# Mutating a nanobody against a RelE/StbE family toxin

The target is an mRNA interferase toxin of the RelE/StbE family, from a type II toxin-antitoxin system in the Patescibacteria group.

Target sequence: MKIHFTKDFKKTYKKRVQSNNNLAKRFELRYDLFENDPTNPVLKDHALFGKLQGHRAFSTTGDIRVVYYIFKDTCYFIDIGTHNQVYGK

Starting nanobody (VHH): QVQLQESGGGLVQPGGSLRLSCAASGFTFSRYIMYWVRQAPEKGLEWVSTIFKDGSMIYYKDSVKGRFTVSRDNAKNTLYLQMNSLKPEDAAQYYCATSGGDSGNLFDYRGQGTQVTVSS

This is the structural model for those sequences.
């Protein structure tokens, strides 16, 4: 399964993660785990509902999660941030 | 073991250009996010650029954006930094870096670095 980083994901990653070494490291570890096995329970991967119907999320650390969707064998990462940052939109 | 070796540094005038290279061995280079970092005298390590595994996501420190270009050739296990319009404040020891996928710091794996000097 291919992974595509959307423009929105690149923007929120830069703003919320890239300058924080601990968050960037946690993302790297969970992203690698997700690429190998998205069903790993550490990821707490789950479907989303409401405004984000058809999307999924996995956890990188504590309250930080990646929001994504799957289309034609490609996984589109669209957002990263805290619960309030990604769901409060 | 992870081995990284930087090269291409030197002395240039302000406005000049340099191309740094980083030769990687002892690990699967294409599986790792790579970084350029630098260290000036009396300063800690400063992040310069990030490039994801396939080059799909690239970030720059604001002060170098538009002047520096990071790239990678996964077939040659090599990371590059093209530095244009160099300024005195860019003078530093430059390192390529990676986390190595373990519990250490983000920049735990670095080479010995290559010196960039910008003379006025």
């Amino acid at each position: 399964m291919k992974i595509h980083f959307t423009k929105d994901f690149k923007k929120t990653y830069k703003k919320r993660v890239q300058s924080n070494n601990n968050l960037a490291k946690r993302f790297e570890l969970r992203y690698d785990l997700f690429e190998n096995d998205p069903t790993n329970p550490v990821l707490k991967d789950h479907a989303l509902f409401g405004k984000l119907q058809g999307h999924r999320a996995f956890s990188t650390t504590g309250d930080i999660r990646v929001v994504y969707y799957i289309f034609k064998d490609t996984c589109y990462f669209i957002d990263i941030g805290t619960h309030n940052q990604v769901y409060g939109k | 073991q992870v081995q990284l070796q930087e090269s291409g540094g030197g002395l240039v005038q302000p406005g000049g250009s340099l191309r740094l290279s980083c030769a990687a061995s002892g690990f699967t280079f294409s599986r790792y996010i790579m970084y350029w970092v630098r260290q000036a005298p009396e300063k800690g390590l400063e992040w310069v650029s990030t490039i994801f595994k396939d080059g799909s996501m690239i970030y720059y420190k604001d002060s170098v954006k538009g002047r520096f270009t990071v790239s990678r050739d996964n077939a040659k296990n090599t990371l590059y930094l093209q530095m244009n319009s160099l300024k005195p404040e860019d003078a530093a020891q430059y390192y390529c870096a990676t986390s190595g996928g373990d519990s250490g710091n983000l920049f735990d794996y670095r080479g010995q670095g290559t010196q960039v000097t910008v003379s006025s």

The site is mostly helical. Target F5, F9, Y13, F27 and Y31 offer aromatic surface, E28, D32 and E35 are acidic, and K10, K14 and K25 are basic. Numbering is sequential along each chain and follows no antibody scheme.

Every structure and binding outcome here is computed, and none is measured. Each variant is made from and compared with the template, the best design so far, which at first is the starting nanobody.

## S99G/L106H

Modelled with the target, the S99G/L106H variant appears to be a far weaker binder. In the template's CDR3, S99 hydrogen-bonds to target E28, and L106 lies against target N21, A24 and K25. Glycine has no hydroxyl and histidine is more polar than leucine, so either could hurt, but the variant has no reliable pose to inspect.

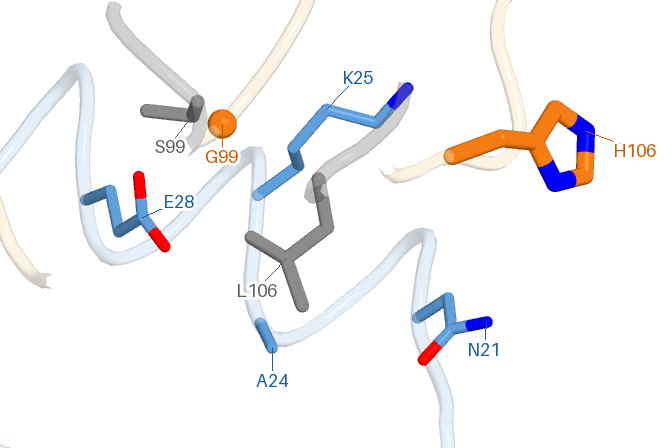
Binder mutations S99G and L106H beside target N21, A24, K25 and E28, with old side chains gray, new ones orange and target residues blue. Here and below, any dashes link polar atoms that lie close in one sampled model; the text goes by what most predictions agree on, which may be fewer bonds.

## S56L/G101S

For the binder carrying S56L/G101S, predicted association is disfavored relative to the template. S56 in CDR2 makes a backbone hydrogen bond to target K10, while G101 in CDR3 only grazes target L29. The variant cannot be placed with confidence. Leucine's bulk or the loss of glycine's flexibility may be responsible.

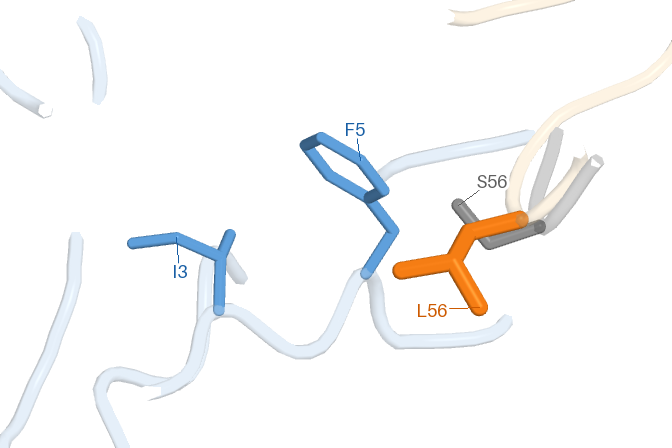
Binder mutation S56L with target I3 and F5.

## Y35D

Y35D gives a binder predicted to be looser than the template. Y35 in CDR1 hydrogen-bonds to target E28. No dependable complex emerges, but aspartate is much shorter, normally cannot donate that bond, and would bring negative charge toward a glutamate.

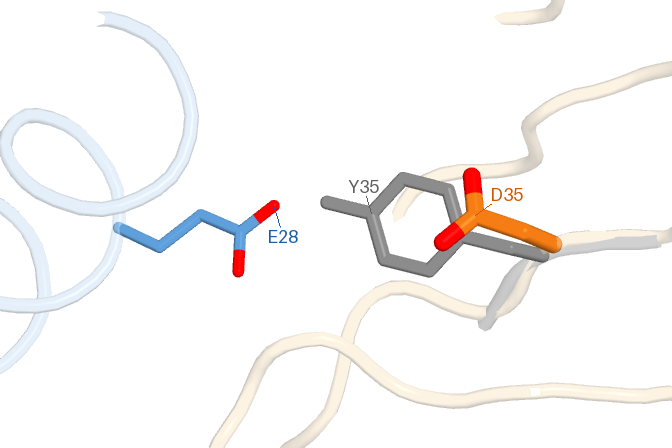
Binder mutation Y35D with target E28.

## R31S

The R31S form is predicted to grip the target about as tightly as the template. R31 in CDR1 forms a salt bridge with target D32, which serine hardly reaches. Binder K53 now pairs with that aspartate, which may offset the loss. The template keeps R31.

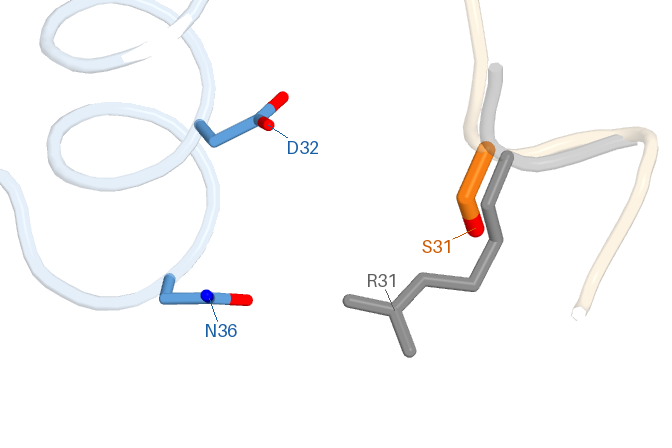
Binder mutation R31S with target D32 and N36.

## S56W/S103E

With S56W/S103E in place, the nanobody is expected to bind far more loosely. In the template, S56 and S103 make backbone hydrogen bonds to target K10 and K25, respectively. Tryptophan could crowd CDR2, or glutamate could unsettle CDR3, but the pose is uncertain and the two effects cannot be separated.

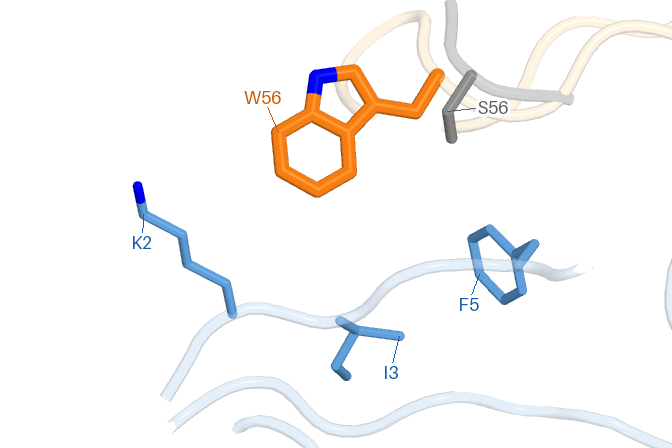
Binder mutation S56W with target K2, I3 and F5.

## N105D

The modelled N105D variant seems no different as a binder. N105 in CDR3 only brushes target K25, and aspartate stays similarly marginal to target N21 and K25. An acid near a lysine does not guarantee a salt bridge, and none forms here. The template keeps N105.

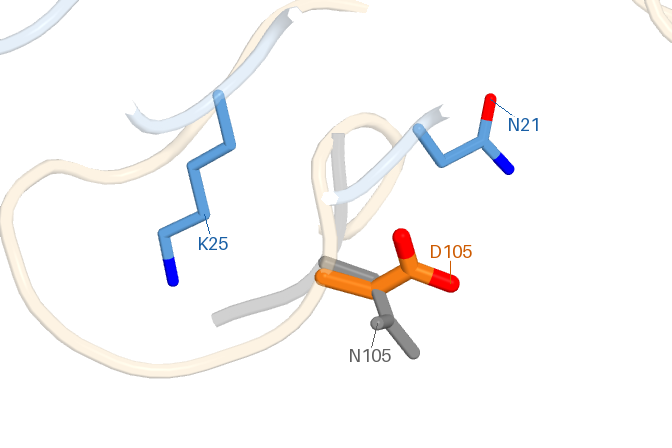
Binder mutation N105D with target N21 and K25.

## Y59F/G101E

For Y59F/G101E, computed association is on par with the template. Phenylalanine preserves the packing of CDR2's Y59 against target Y13, K14 and Q18, but lacks the hydroxyl that bonds to the backbone of target K10. Binder E101, like the glycine, scarcely meets target L29.

Elsewhere, binder S99 gains a hydrogen bond to target K25, binder D102 loses its backbone bond to that lysine, and binder R31 loses its bridge to target D32. These shifts may balance out, and neither mutation is kept.

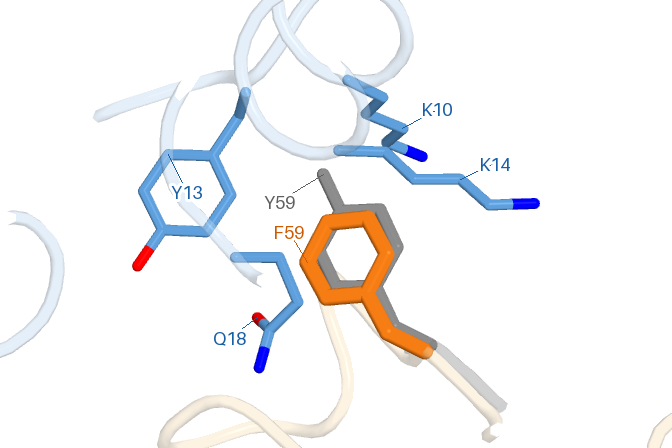
Binder mutation Y59F with target K10, Y13, K14 and Q18.

## S56A

S56A yields a binder predicted to be about as tight as the template. Alanine retains the backbone hydrogen bond to target K10 and adds packing against target F5. The serine hydroxyl therefore looks dispensable, though with no clear gain S56 stays.

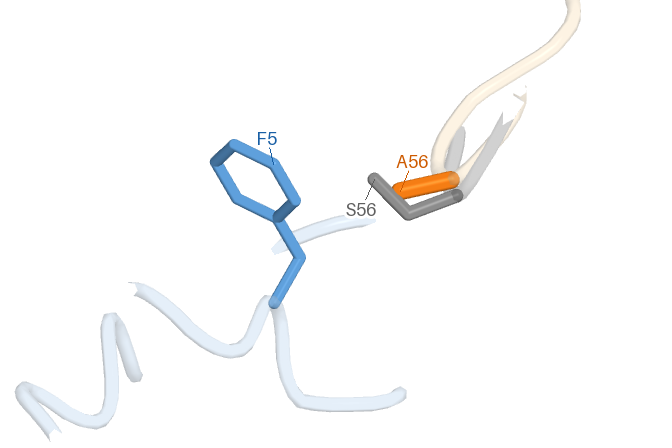
Binder mutation S56A with target F5.

## S99N

The S99N form is predicted to grip the target more tightly. Like serine, asparagine hydrogen-bonds to target E28, and its longer side chain also rests against target K25.

CDR3 contacts shift around it. Binder D108 gains a salt bridge to target K25, binder N105 replaces D102 in a backbone bond to that lysine, and binder L106 trades target A24 for N22. Fuller engagement of the lysine plausibly explains the gain. S99N enters the template.

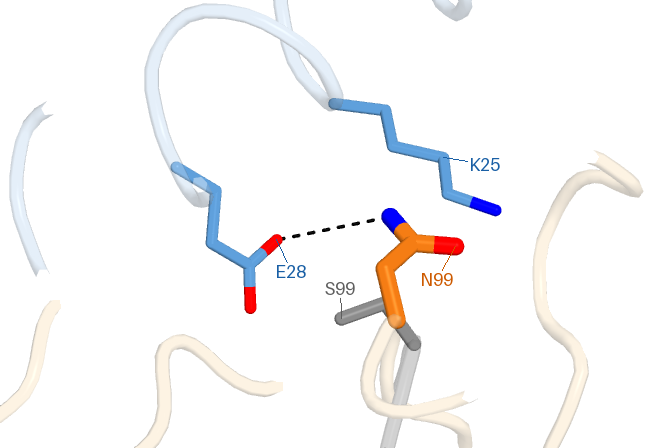
Binder mutation S99N with target K25 and E28.

## N99D/N105D

Once N99D/N105D is introduced, predicted binding is far looser. Template N99 contacts target K25 and hydrogen-bonds to target E28, while template N105 makes a backbone bond to the lysine. Aspartate at 99 would replace a donor with a negative charge beside the glutamate. That is a likely liability, although the pose is unreliable and both mutations may contribute.

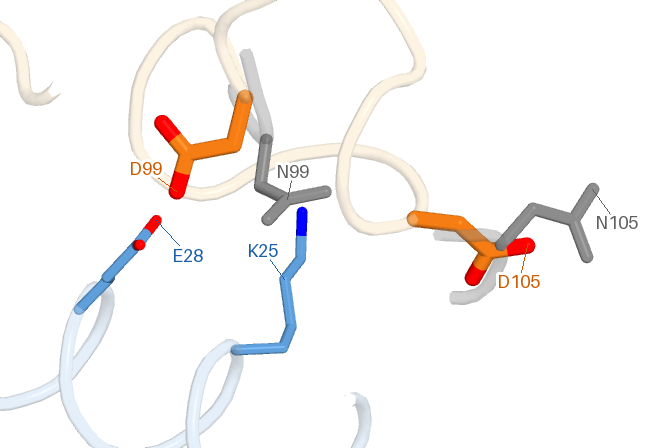
Binder mutations N99D and N105D with target K25 and E28.

## N105D on the S99N template

Modelled on this template, the N105D variant appears to be a weaker binder. The backbone bond from binder N105 to target K25 gives way to a glancing contact. The same mutation is neutral in the starting design, which lacks that bond, so its cost seems to depend on how CDR3 is arranged. The larger drop with N99D/N105D suggests that N99D adds harm of its own.

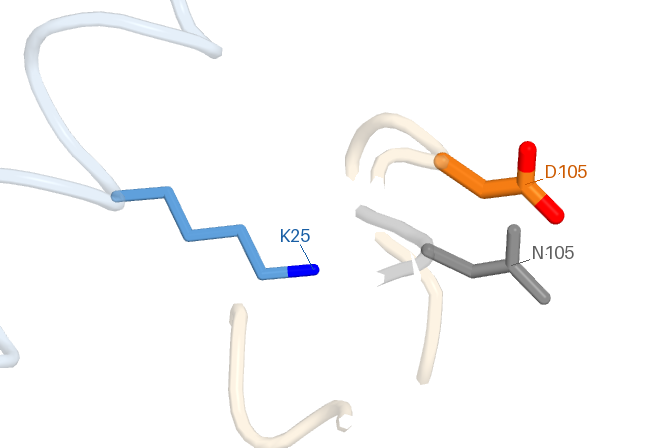
Binder mutation N105D with target K25.

## I33L/D108N

With I33L/D108N, predicted association is strongly disfavored relative to the template. I33 in CDR1 sits against target E28, and D108 in CDR3 pairs with target K25. Leucine moves the side-chain branch, and asparagine removes the charge needed for the salt bridge. Either could matter, and no trustworthy pose is available.

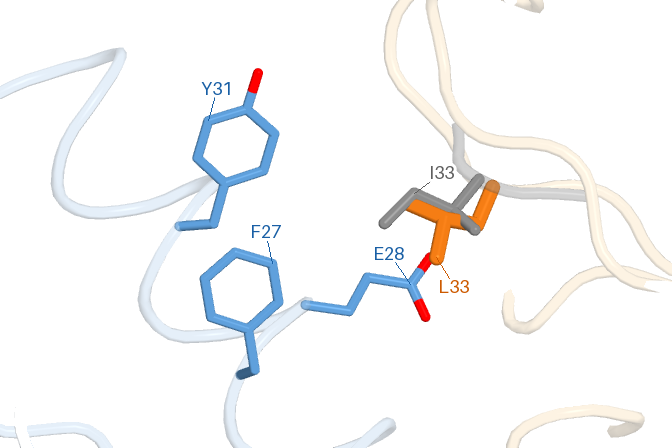
Binder mutation I33L with target F27, E28 and Y31.

## S56P

S56P produces a far looser binder in the prediction, with no well-defined placement. Template S56 bonds to target K10 through the backbone, as alanine also does. Proline has no amide hydrogen and restricts backbone angles, so it probably distorts this part of CDR2.

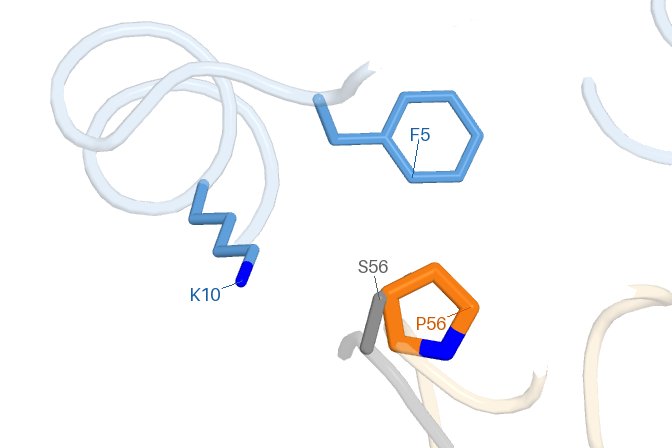
Binder mutation S56P with target F5 and K10.

## N99S/G100L

The N99S/G100L form is expected to grip the target less tightly. The restored serine touches and hydrogen-bonds to target K25 but lacks asparagine's bond to target E28. Binder position 100 makes no lasting contact as either glycine or leucine.

A backbone bond to target K25 moves from binder N105 to G101, binder L106 returns from target N22 to A24, and binder T50 loses a hydrogen bond to target Q18. The result fits a preference for N99, though G100L may share the cost.

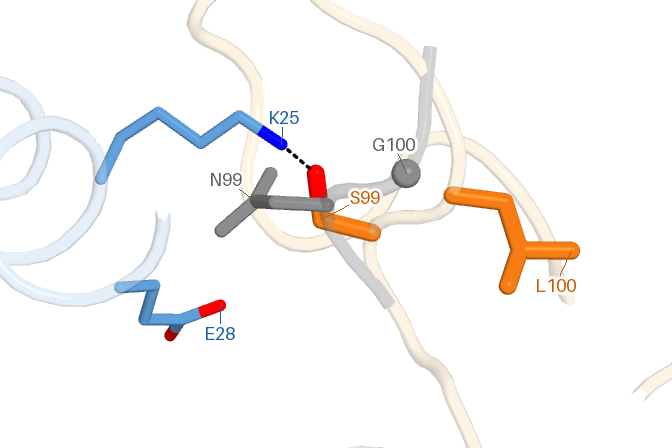
Binder mutations N99S and G100L with target K25 and E28.

## I33R

With I33R, the nanobody is predicted to bind far more loosely. Binder I33 packs against target E28, so arginine might seem a natural partner, yet no convincing complex results. Target F27 and Y31 are also close, and a long, charged side chain may be hard to bury among them.

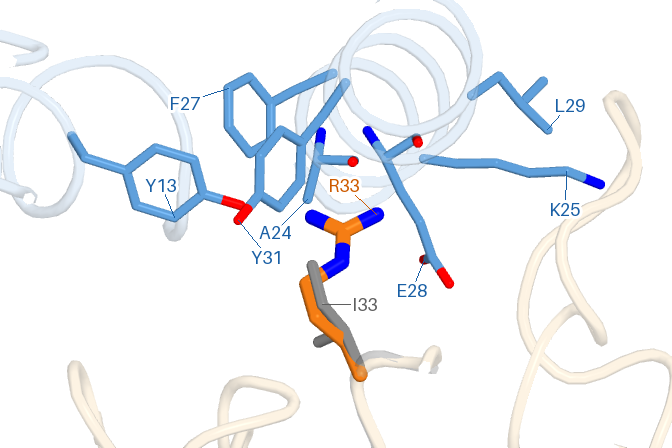
The I33R variant laid onto the template's pose, with target Y13, A24, K25, F27, E28, L29 and Y31.

## F52S/F107Y

The modelled F52S/F107Y variant looks like a far weaker binder. F52 in CDR2 nestles among target F5, Y13 and F27, and F107 in CDR3 meets target N21. Removing a ring from the aromatic cluster seems the likelier cause, but the pose is unresolved and the added hydroxyl at 107 is not tested alone.

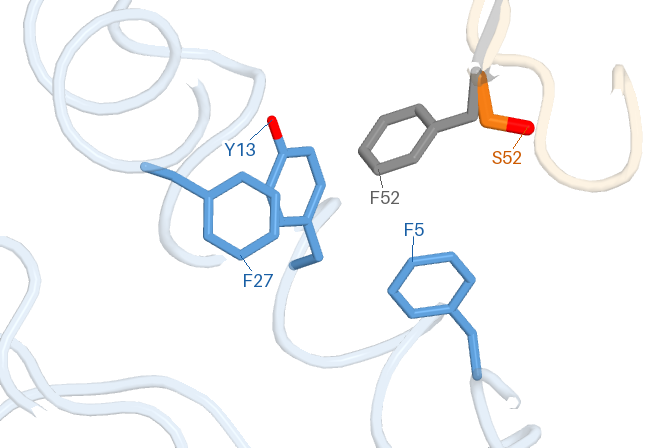
Binder mutation F52S, with the variant laid onto the template's pose beside target F5, Y13 and F27.

## Y32R/I33F

For the binder carrying Y32R/I33F, predicted association is favored over the template. Binder position 32 only skims target E28, before and after. At binder position 33, isoleucine packs against that glutamate alone, whereas phenylalanine covers target F27, E28 and Y31 and adds a backbone hydrogen bond to E28.

In CDR3, D102 gains a salt bridge to target R26, and both D102 and G104 gain backbone bonds to target K25. The backbone bonds of binder S56 and N105 are lost, as is the contact of binder L106 with target N22. The new aromatic packing points to I33F, but no variant isolates it. Both mutations enter the template.

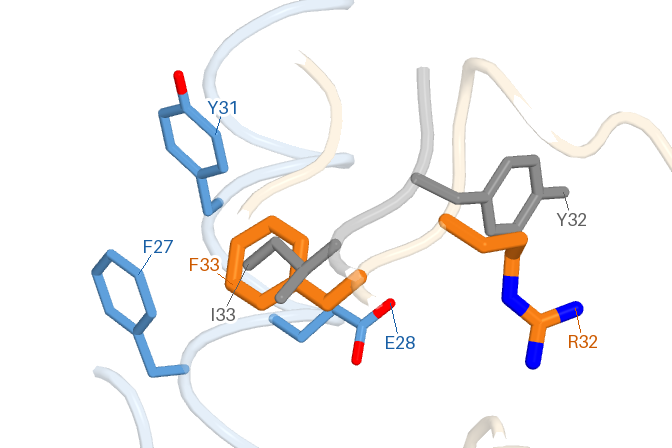
Binder mutations Y32R and I33F with target F27, E28 and Y31.

## G104M

G104M gives a binder computed to be far looser than the template. Binder G104 makes a backbone bond to target K25, which methionine only grazes. Binder D102 loses its links to target K25 and R26, and binder L106 leaves target A24.

Binder S103 and N105 pick up backbone bonds to the lysine, and binder K53 bridges to target D32, apparently without compensating. A large side chain probably forces CDR3 into a less favorable shape.

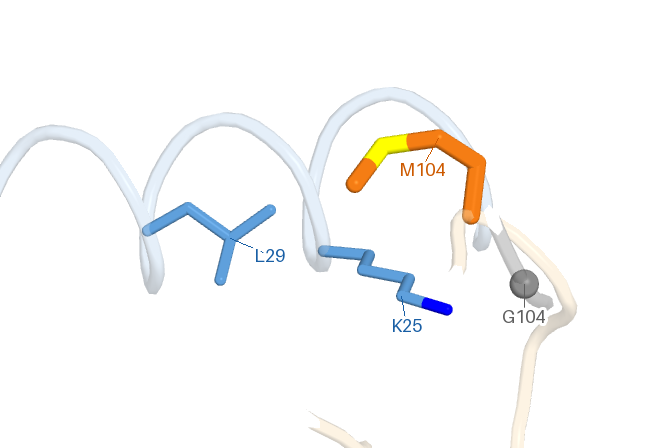
Binder mutation G104M with target K25 and L29.

## G104S

Once G104S is introduced, predicted binding is looser. Serine loses glycine's backbone bond to target K25 and holds no stable contact. Binder D102 again loses its bridge to target R26, and binder L106 shifts from target A24 to N22, while binder N105 and D108 engage the lysine. Since even a small side chain is costly, the loop may need backbone angles that suit glycine. The template keeps G104.

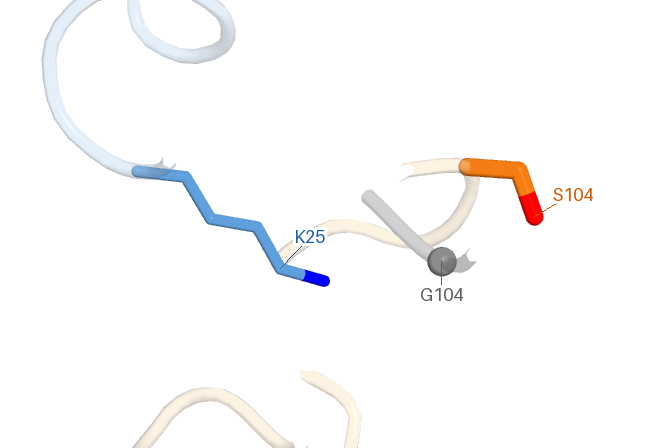
Binder mutation G104S with target K25.

## Y32R/I33F/S99N

The best design overall carries Y32R/I33F/S99N. It is predicted to bind far better than the starting nanobody, with moderate confidence in the modelled interface.

Final sequence: QVQLQESGGGLVQPGGSLRLSCAASGFTFSRRFMYWVRQAPEKGLEWVSTIFKDGSMIYYKDSVKGRFTVSRDNAKNTLYLQMNSLKPEDAAQYYCATNGGDSGNLFDYRGQGTQVTVSS

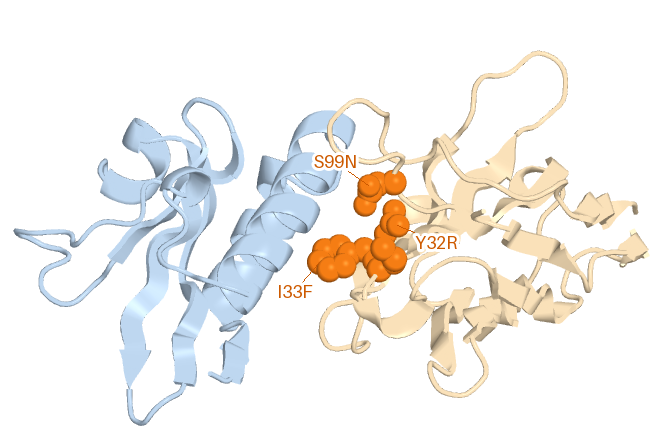
The whole final complex, with the target pale blue, the binder pale orange and the side chains changed by Y32R/I33F/S99N as orange spheres.

## What this target wants from a binder

The predictions favor large hydrophobic side chains on the aromatic surface. Binder F33, introduced alongside R32, covers target F27 and Y31, and binder F52 meets target F5, Y13 and F27. Binder M57, never varied, and the ring at 59 extend the packing around target Y13.

They also favor neutral hydrogen-bond donors facing target E28, namely binder Y35 and N99. Target K25 is held largely through backbone bonds from CDR3, which fares best with glycine at 104. In that loop, D102 pairs with target R26, and L106 and F107 lie against target N21. Binder K53 supplies a salt bridge to target E35, while the one from binder R31 appears replaceable.

On the binder, the predictions argue against aspartate at 35 or 99, arginine at 33, proline at 56, and aspartate at 105 where that residue's backbone holds target K25. Serine or alanine suits position 56. Bulkier residues there are suspect, though they are tested only alongside other mutations.